Target, a nuclear transport factor 2 family protein from Sphingobium: MSREESAVEAIRNLKGRYFRVIDTKCFDELHDMLTEDAYFDLDDIVDRGPDGSILAPAQLAELFPGNQPAVVRGRADMVAFITAALSPVISIHHGFTPEIEVEGDSAKAIWPMEDIFFERAPPHGRIRQAYGHYVDVYRREGGVWRIAGQSLSFLHQRWFGKEGQAK

Starting antibody Fv: VH: QVQLVQSGAEVKKPGSSVKVSCKASGYTFTSYHMHWVRQAPGQGLEWIGWILPRSGTTEYNEKFKGKATITADESTNTAYMELSSLRSEDTAVYYCARDYGYSALAYWGQGTLVTVSS VL: DIQMTQSPSTLSASVGDRVTITCRSSQSSPLRRVDNNLEWYQQKPGKAPKLLIYKAKRLLSGVPARFSGSGSGTEFTLTISSLQPDDFATYYCFQVYLFKYTFGQGTKVEVK

Modelled complex:
């Protein structure tokens, strides 16, 4: 197996593990999956007002006041953000067959994805389904592949009412 | 309020070295890349490289590998760029800049003119 | 490494003109075509560059609405819908791929 084929397999396993970890709320395991300078680019999923300020989601509006890119930077801040965002919901993240390019100790991938959120409180009403892409960058550090960045975009979202009914 | 304050202009002889400083304030210095960008007289902008101060991790434009060395001192919130074996074509204004998170260089230092002449 | 080519290199224009500047990447791999991490900077003589547009089309706070950006993949455009006296400057595109960064060579917009 070539180094590039081995890297592709490691990256596929890493992203699958990432989805399992965040959905099972084992957030302390994220630390070793991310580079120190990892980022989560959410700028394509925010709603902005006329002055460019973020209106929704509220968590991102609070973190990024004014007109600035909604990018969570740094391993610690990224783990804290994901933990706060996913703790109140039941989340299911699925990635599908990726496109991956490896260049030495760096790589880029595009993951078709969907996510499904349910309320954590019974009766676990469906909140939202979204469909789109993760565009990820990876670095190999000391022989270990880590997520160095994620950019999320949605092609489509469906919101559900209080009882999980489609709106 | 983010501020980047650079060291003053330098006049150097060919073959010597220079170390330009960039003192940061108004944000968590160790959490963002600090970039260095140069501009020779009458020329365009060139990206030199960046450093992540917490880890010392760097990335360079291939053109500047072996020429520029980027470092950071967490205790003083200061990034440095050292240029070695100076030649007249190294005469330029050198800027430091901070990104928002991965790019978008929104915060720039005032620039440091390095002049190399005999 | 990515090469970024701007055109034109110099542009003579009058106040009120519509100005269009193009930035093209040398890389055409499928994954680079979905990368919209392109930025536009304005620079006046003796001053540091000023960020105008990020993510190809997003205006930064305080940037006049006459500026707009478009494009994706390998070709990007900065448009000034009605040139103002304050807009005579040099403009640079800037792109990142795998944590390496490249400026275009610049486009000088000067009075006709």

The site consists mostly of strands and loops. It is rich in acidic residues, including E36, D37, D41, D43, D44, E101 and E103, interspersed with basic R73 and K108 and nonpolar patches around P69 and V137. Heavy and light chain residues carry the prefixes H: and L:, target residues have none, and numbering is sequential along each chain. All structures and binding effects here are computed, not measured.

## Variant 1

In CDR-L3, L:Y97 hydrogen-bonds to E101 and lies against K108. If the budget covers only variants that improve binding, does L:Y97V qualify?

Prediction: It doesn't; binding goes down. Valine makes no lasting target contact and is probably too short to reach either partner. The starting design remains the running best.

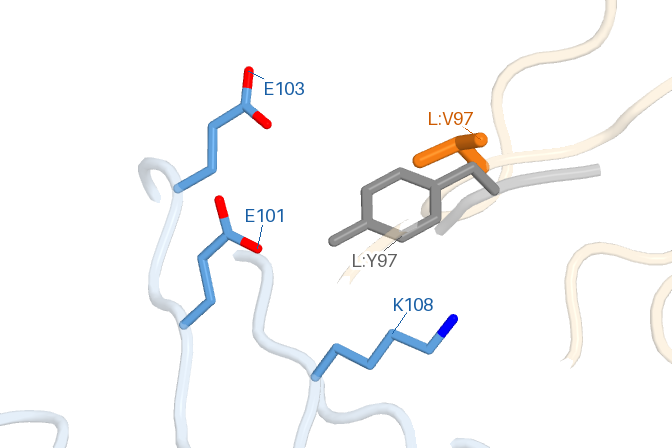
L:Y97V near E101, E103 and K108, with the old side chain gray, the new one orange and target residues blue. Only one of the repeated predictions is pictured each time, with dashes for its possible hydrogen bonds; the text goes by what most predictions agree on, which may be fewer bonds.

## Variant 2

H:Y102, in CDR-H3, rests against Y39. Does H:Y102P impair binding?

Prediction: No; binding is left about the same. Proline also meets Y39, so a small nonpolar ring seems to suffice. The running best is unchanged.

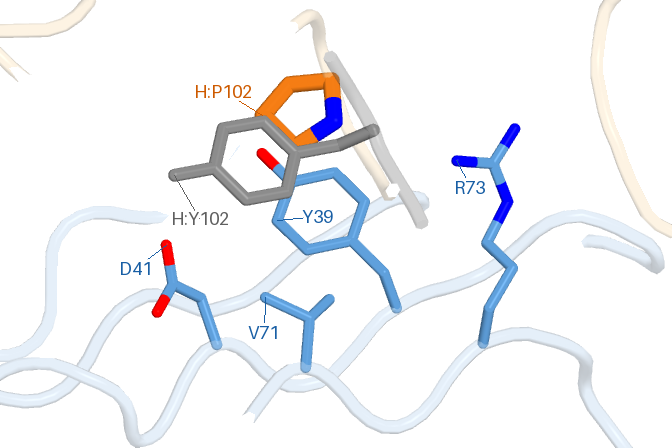
H:Y102P with Y39, D41, V71 and R73.

## Variant 3

H:H33, in CDR-H1, touches and hydrogen-bonds to both D37 and R73. Is H:H33F a better binder, a worse one, or equivalent?

Prediction: A worse binder, so it is dropped. Phenylalanine still touches D37 but loses R73 and both hydrogen bonds. This charged spot likely needs the polar ring nitrogens of histidine.

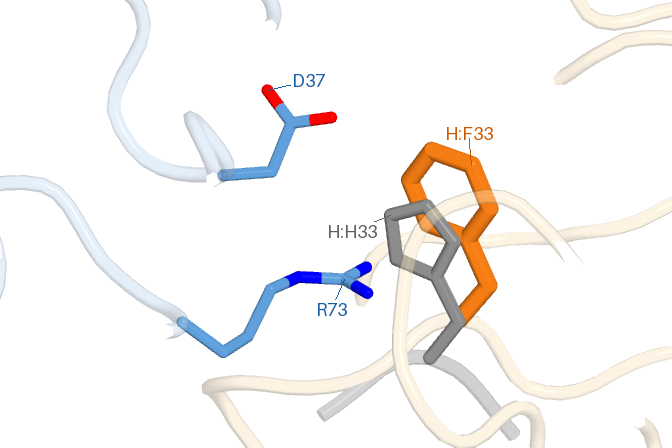
H:H33F with D37 and R73.

## Variant 4

L:Y97 still contacts E101 and K108. Should L:Y97W go into an affinity-maturation round?

Prediction: Yes; it seems to boost binding. Tryptophan keeps the K108 contact, lies against E103 and hydrogen-bonds to it instead of E101. Taken with valine, this suggests that a large aromatic with a hydrogen-bond donor suits the position. This becomes the running best.

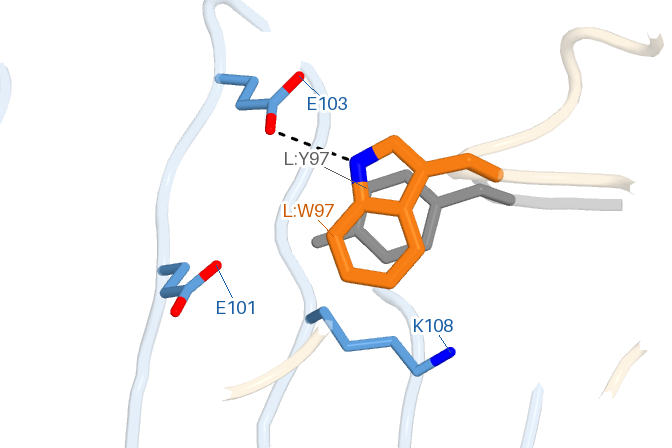
L:Y97W with E101, E103 and K108.

## Variant 5

H:S31, in CDR-H1, only grazes R73. Does H:S31K earn a place on a budget reserved for improvements?

Prediction: It does; binding goes up. Lysine lies along R73 and D77 and forms a salt bridge with D77, an acid that serine was probably too short to reach. H:S31K joins L:Y97W in the running best.

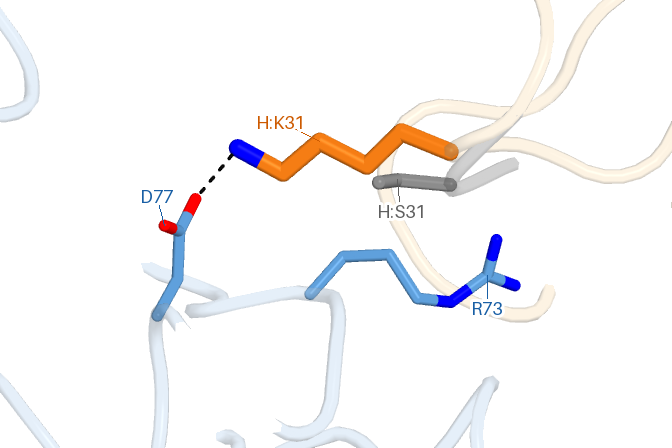
H:S31K with R73 and D77.

## Variant 6

L:D35, in CDR-L1, forms a salt bridge with K108. Does L:D35Q weaken binding?

Prediction: No; binding is essentially intact. Glutamine gives up the bridge and touches V135. Either the new contact compensates or the bridge contributes little. The running best keeps aspartate.

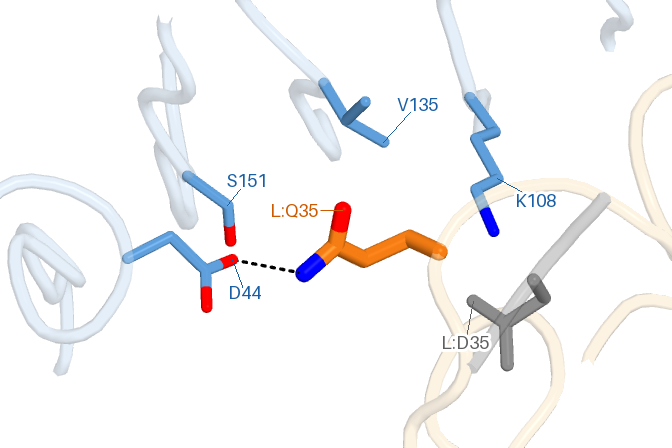
L:D35Q with D44, K108, V135 and S151.

## Variant 7

H:L52, in CDR-H2, sits against E36 and D37, while H:G101, in CDR-H3, hydrogen-bonds to R73 through its backbone. Is H:L52Y/H:G101S better, worse or equivalent?

Prediction: A better binder, and the new running best. Tyrosine covers the same two acids, and neighboring H:S55 now touches E36. Serine keeps the backbone bond and adds contact with P69 and V71. A closer fit at either spot could explain the gain, so neither substitution can be credited alone.

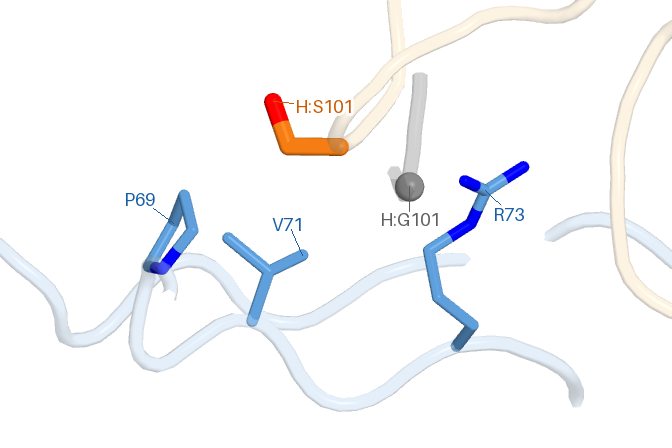
H:G101S with P69, V71 and R73.

## Variant 8

H:Y32, in CDR-H1, leans on R73. Does H:Y32N belong in affinity maturation?

Prediction: It is optional; binding seems unaffected. Asparagine scarcely reaches R73, which suggests that the aromatic contact is dispensable while other residues hold this arginine. The running best stands.

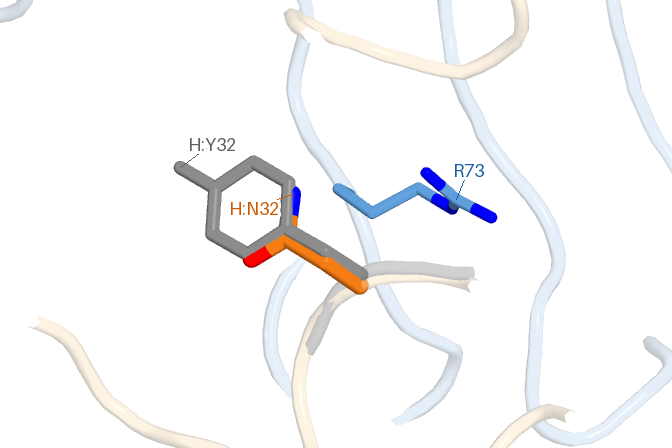
H:Y32N beside R73.

## Variant 9

In the running best, H:Y102 now touches Y39, D41 and V71 and hydrogen-bonds to D41. With funds only for improvements, does H:Y102P qualify here?

Prediction: It doesn't; binding is flat. Proline keeps Y39 and V71 but loses D41. R73 loses hydrogen bonds to H:K31 and H:H33 and gains one to the H:Y100 backbone, which may partly compensate. Tyrosine stays.

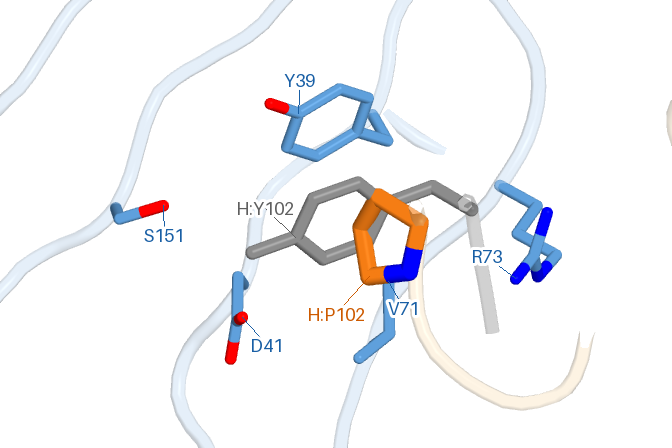
H:Y102P with Y39, D41, V71, R73 and S151.

## Variant 10

In CDR-H3, H:Y100 touches P69, and H:S101 touches P69 and V71 while its backbone bonds to R73. Does H:Y100R/H:S101A impair binding?

Prediction: No; binding holds about level. Arginine and alanine preserve all of these contacts, so neither the tyrosine ring nor the serine hydroxyl appears essential. The pair is not carried forward.

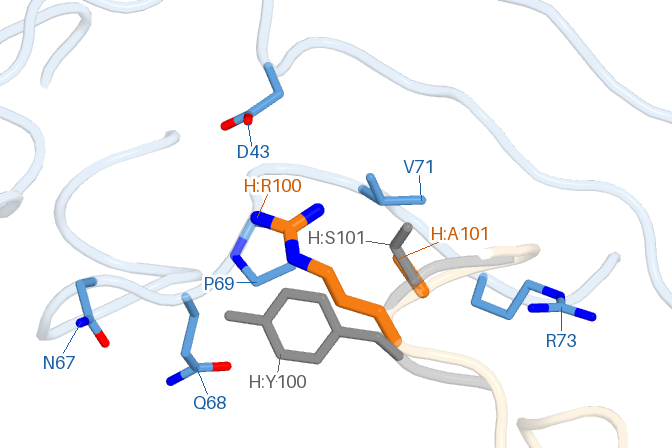
H:Y100R/H:S101A with D43, N67, Q68, P69, V71 and R73.

## Variant 11

H:Y32 lies against R73, and L:K55, in CDR-L2, forms a salt bridge with D41. How does H:Y32H/L:K55D compare with the running best?

Prediction: A far worse binder, and it is discarded. Histidine still touches R73, but aspartate loses the bridge and places a negative charge near D43. Although L:R33 picks up D41, CDR-L1 loses contacts with E99, I100 and E101. Since H:Y32N was tolerated, charge reversal is the likelier cause, though it is not tested alone.

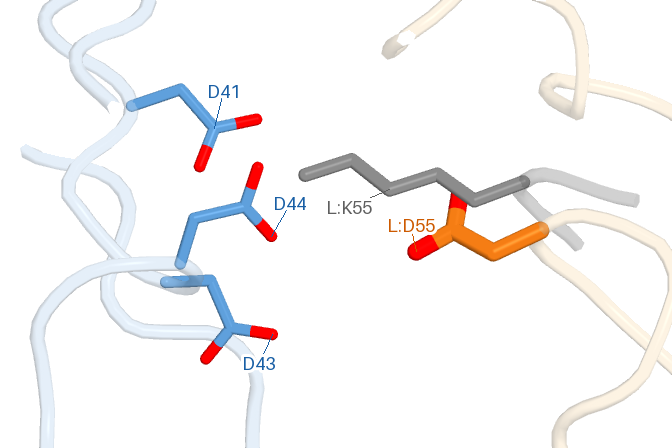
L:K55D with D41, D43 and D44.

## Variant 12

H:R54, in CDR-H2, touches E36. Should H:R54T advance to affinity maturation?

Prediction: Optional; binding seems little changed. Threonine also touches E36. The arginine forms no salt bridge in the running best, which may explain why its charge is expendable. The running best stays as it is.

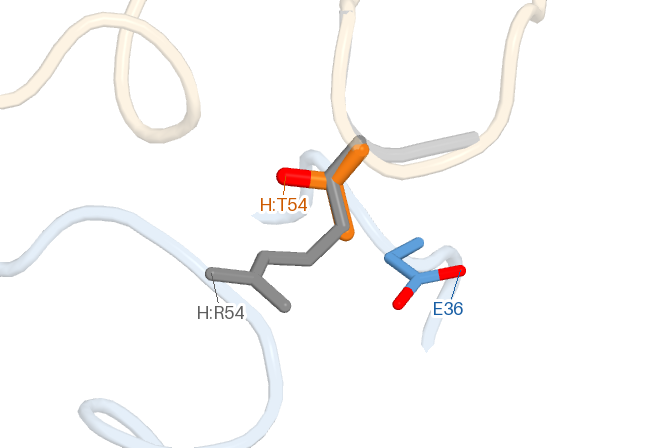
H:R54T beside E36.

## Variant 13

H:Y52 covers E36 and D37, and H:Y100 touches P69. Does H:Y52R/H:Y100V make the cut if only improvements are funded?

Prediction: It doesn't; binding falls. Arginine bridges to E36 and touches D37, but also brings its positive charge close to R73. Valine retains P69, though H:S101 loses it. Repulsion, looser packing or both may be responsible, and neither substitution is kept.

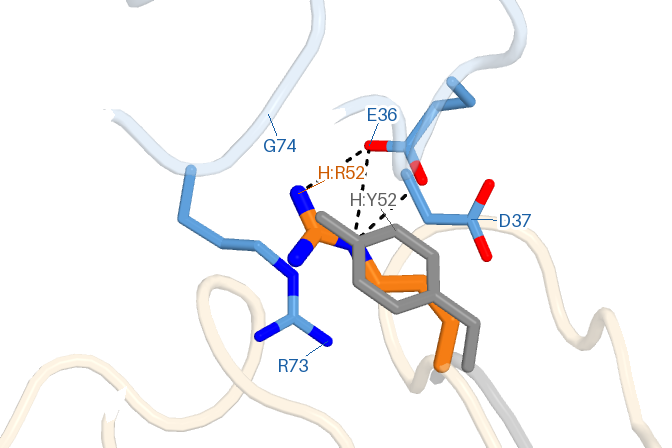
H:Y52R with E36, D37, R73 and G74.

## Variant 14

L:D35 still pairs with K108. Does L:D35G harm binding?

Prediction: No; binding is about the same. Glycine hardly contacts K108, but the backbones of L:L31 and L:V34 now hydrogen-bond to it. The loop seems able to hold K108 without the salt bridge. The running best is retained.

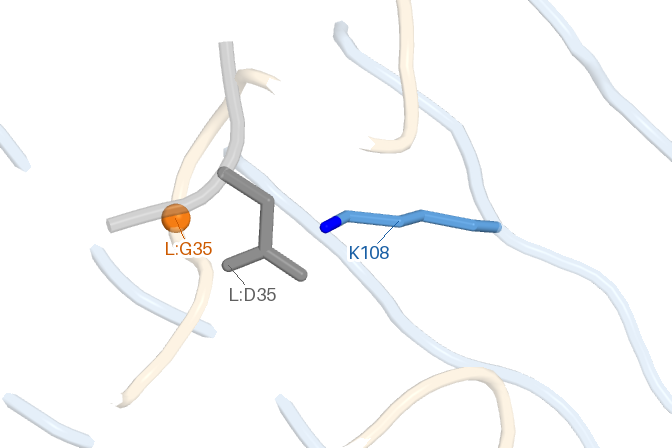
L:D35G beside K108.

## Variant 15

L:P30, in CDR-L1, just brushes E101, while L:L98, in CDR-L3, lies across E103, S106, A107 and K108. Is L:P30S/L:L98I better, worse or equivalent?

Prediction: Equivalent, so it is not adopted. Serine stays peripheral, grazing E99. Isoleucine trades E103 for V137 and keeps the other three contacts, probably covering the strand about as well as leucine.

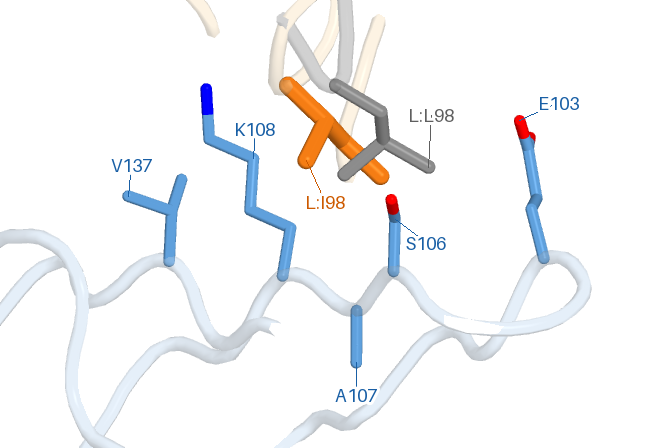
L:L98I with E103, S106, A107, K108 and V137.

## Variant 16

H:Y102 meets Y39, D41 and V71, and L:D35 bridges to K108. Should H:Y102P/L:D35N enter affinity maturation?

Prediction: Optional; binding appears unaffected. Proline again keeps Y39 and V71, asparagine makes only slight contact with K108, and L:R32 gains a salt bridge with E103. This fits the tolerance both positions show singly. The running best does not change.

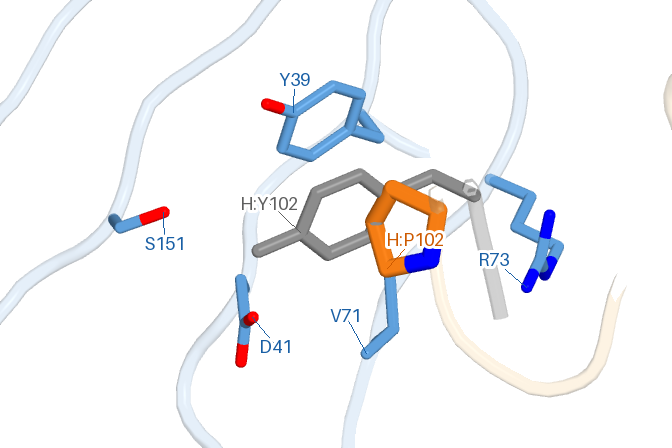
H:Y102P with Y39, D41, V71, R73 and S151.

## Variant 17

H:T57, in CDR-H2, grazes R139, and H:S101 touches P69 and V71 with its backbone bonded to R73. On a budget for improvements only, does H:T57W/H:S101W qualify?

Prediction: It doesn't; binding goes down. H:W57 reaches R139 and E141, and H:W101 spreads over D41, D43, P69 and V71. However, the backbone bond to R73 disappears, and H:Y102 loses V71 and its hydrogen bond to D41. Crowding in CDR-H3 is a plausible cause, though H:T57W may contribute. The pair is dropped.

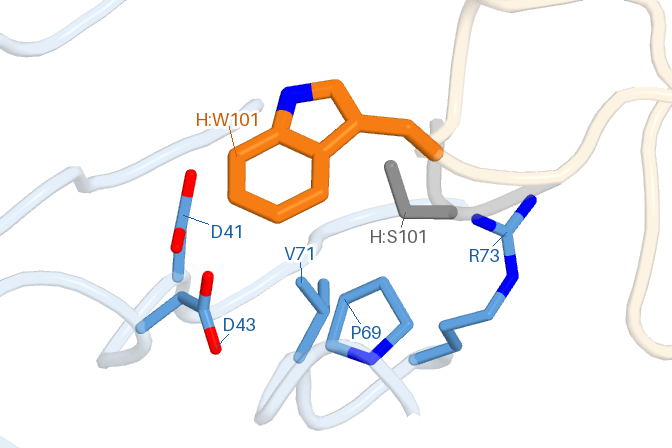
H:S101W with D41, D43, P69, V71 and R73.

## The overall best

Variant 7 is the overall best. It carries H:S31K/H:L52Y/H:G101S/L:Y97W, has a confidently modelled interface and is predicted to bind far better than the starting design.

Final sequence: VH: QVQLVQSGAEVKKPGSSVKVSCKASGYTFTKYHMHWVRQAPGQGLEWIGWIYPRSGTTEYNEKFKGKATITADESTNTAYMELSSLRSEDTAVYYCARDYSYSALAYWGQGTLVTVSS VL: DIQMTQSPSTLSASVGDRVTITCRSSQSSPLRRVDNNLEWYQQKPGKAPKLLIYKAKRLLSGVPARFSGSGSGTEFTLTISSLQPDDFATYYCFQVWLFKYTFGQGTKVEVK

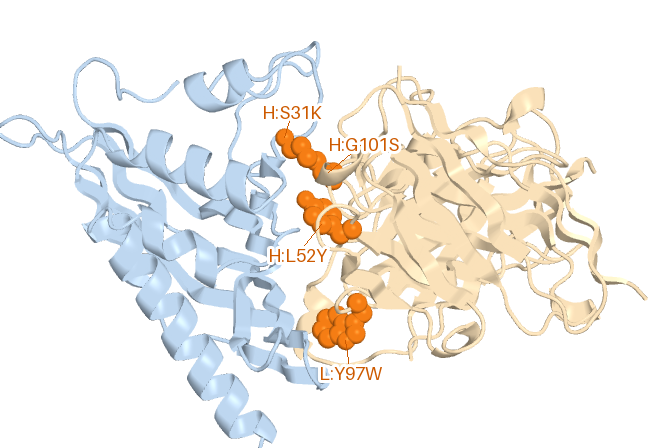
The final complex, with the target pale blue, the binder pale orange and side chains that differ from the start as orange spheres.

## What this target wants

The predictions favor a large aromatic hydrogen-bond donor at L:97 against E103 and K108, a lysine at H:31 reaching D77, and a polar histidine at H:33 by D37 and R73. They also favor tyrosine at H:52 together with a small residue at H:101 that fits against P69 and V71 and keeps its backbone bond to R73. L:K55 and L:R58 supply positive charge to the D41, D43 and D44 cluster, while L:L31, L:L98 and L:F99 provide hydrophobic cover along the strands. Of these five, only L:K55 and L:L98 are varied, and neither alone.

H:32, H:54, H:102 and L:35 tolerate the single substitutions tried, with no predicted gain. The predictions argue against a small side chain at L:97 and a nonpolar ring at H:33. Judging from paired substitutions, they also caution against an acid at L:55, a positive charge near R73 at H:52, and bulk at H:101.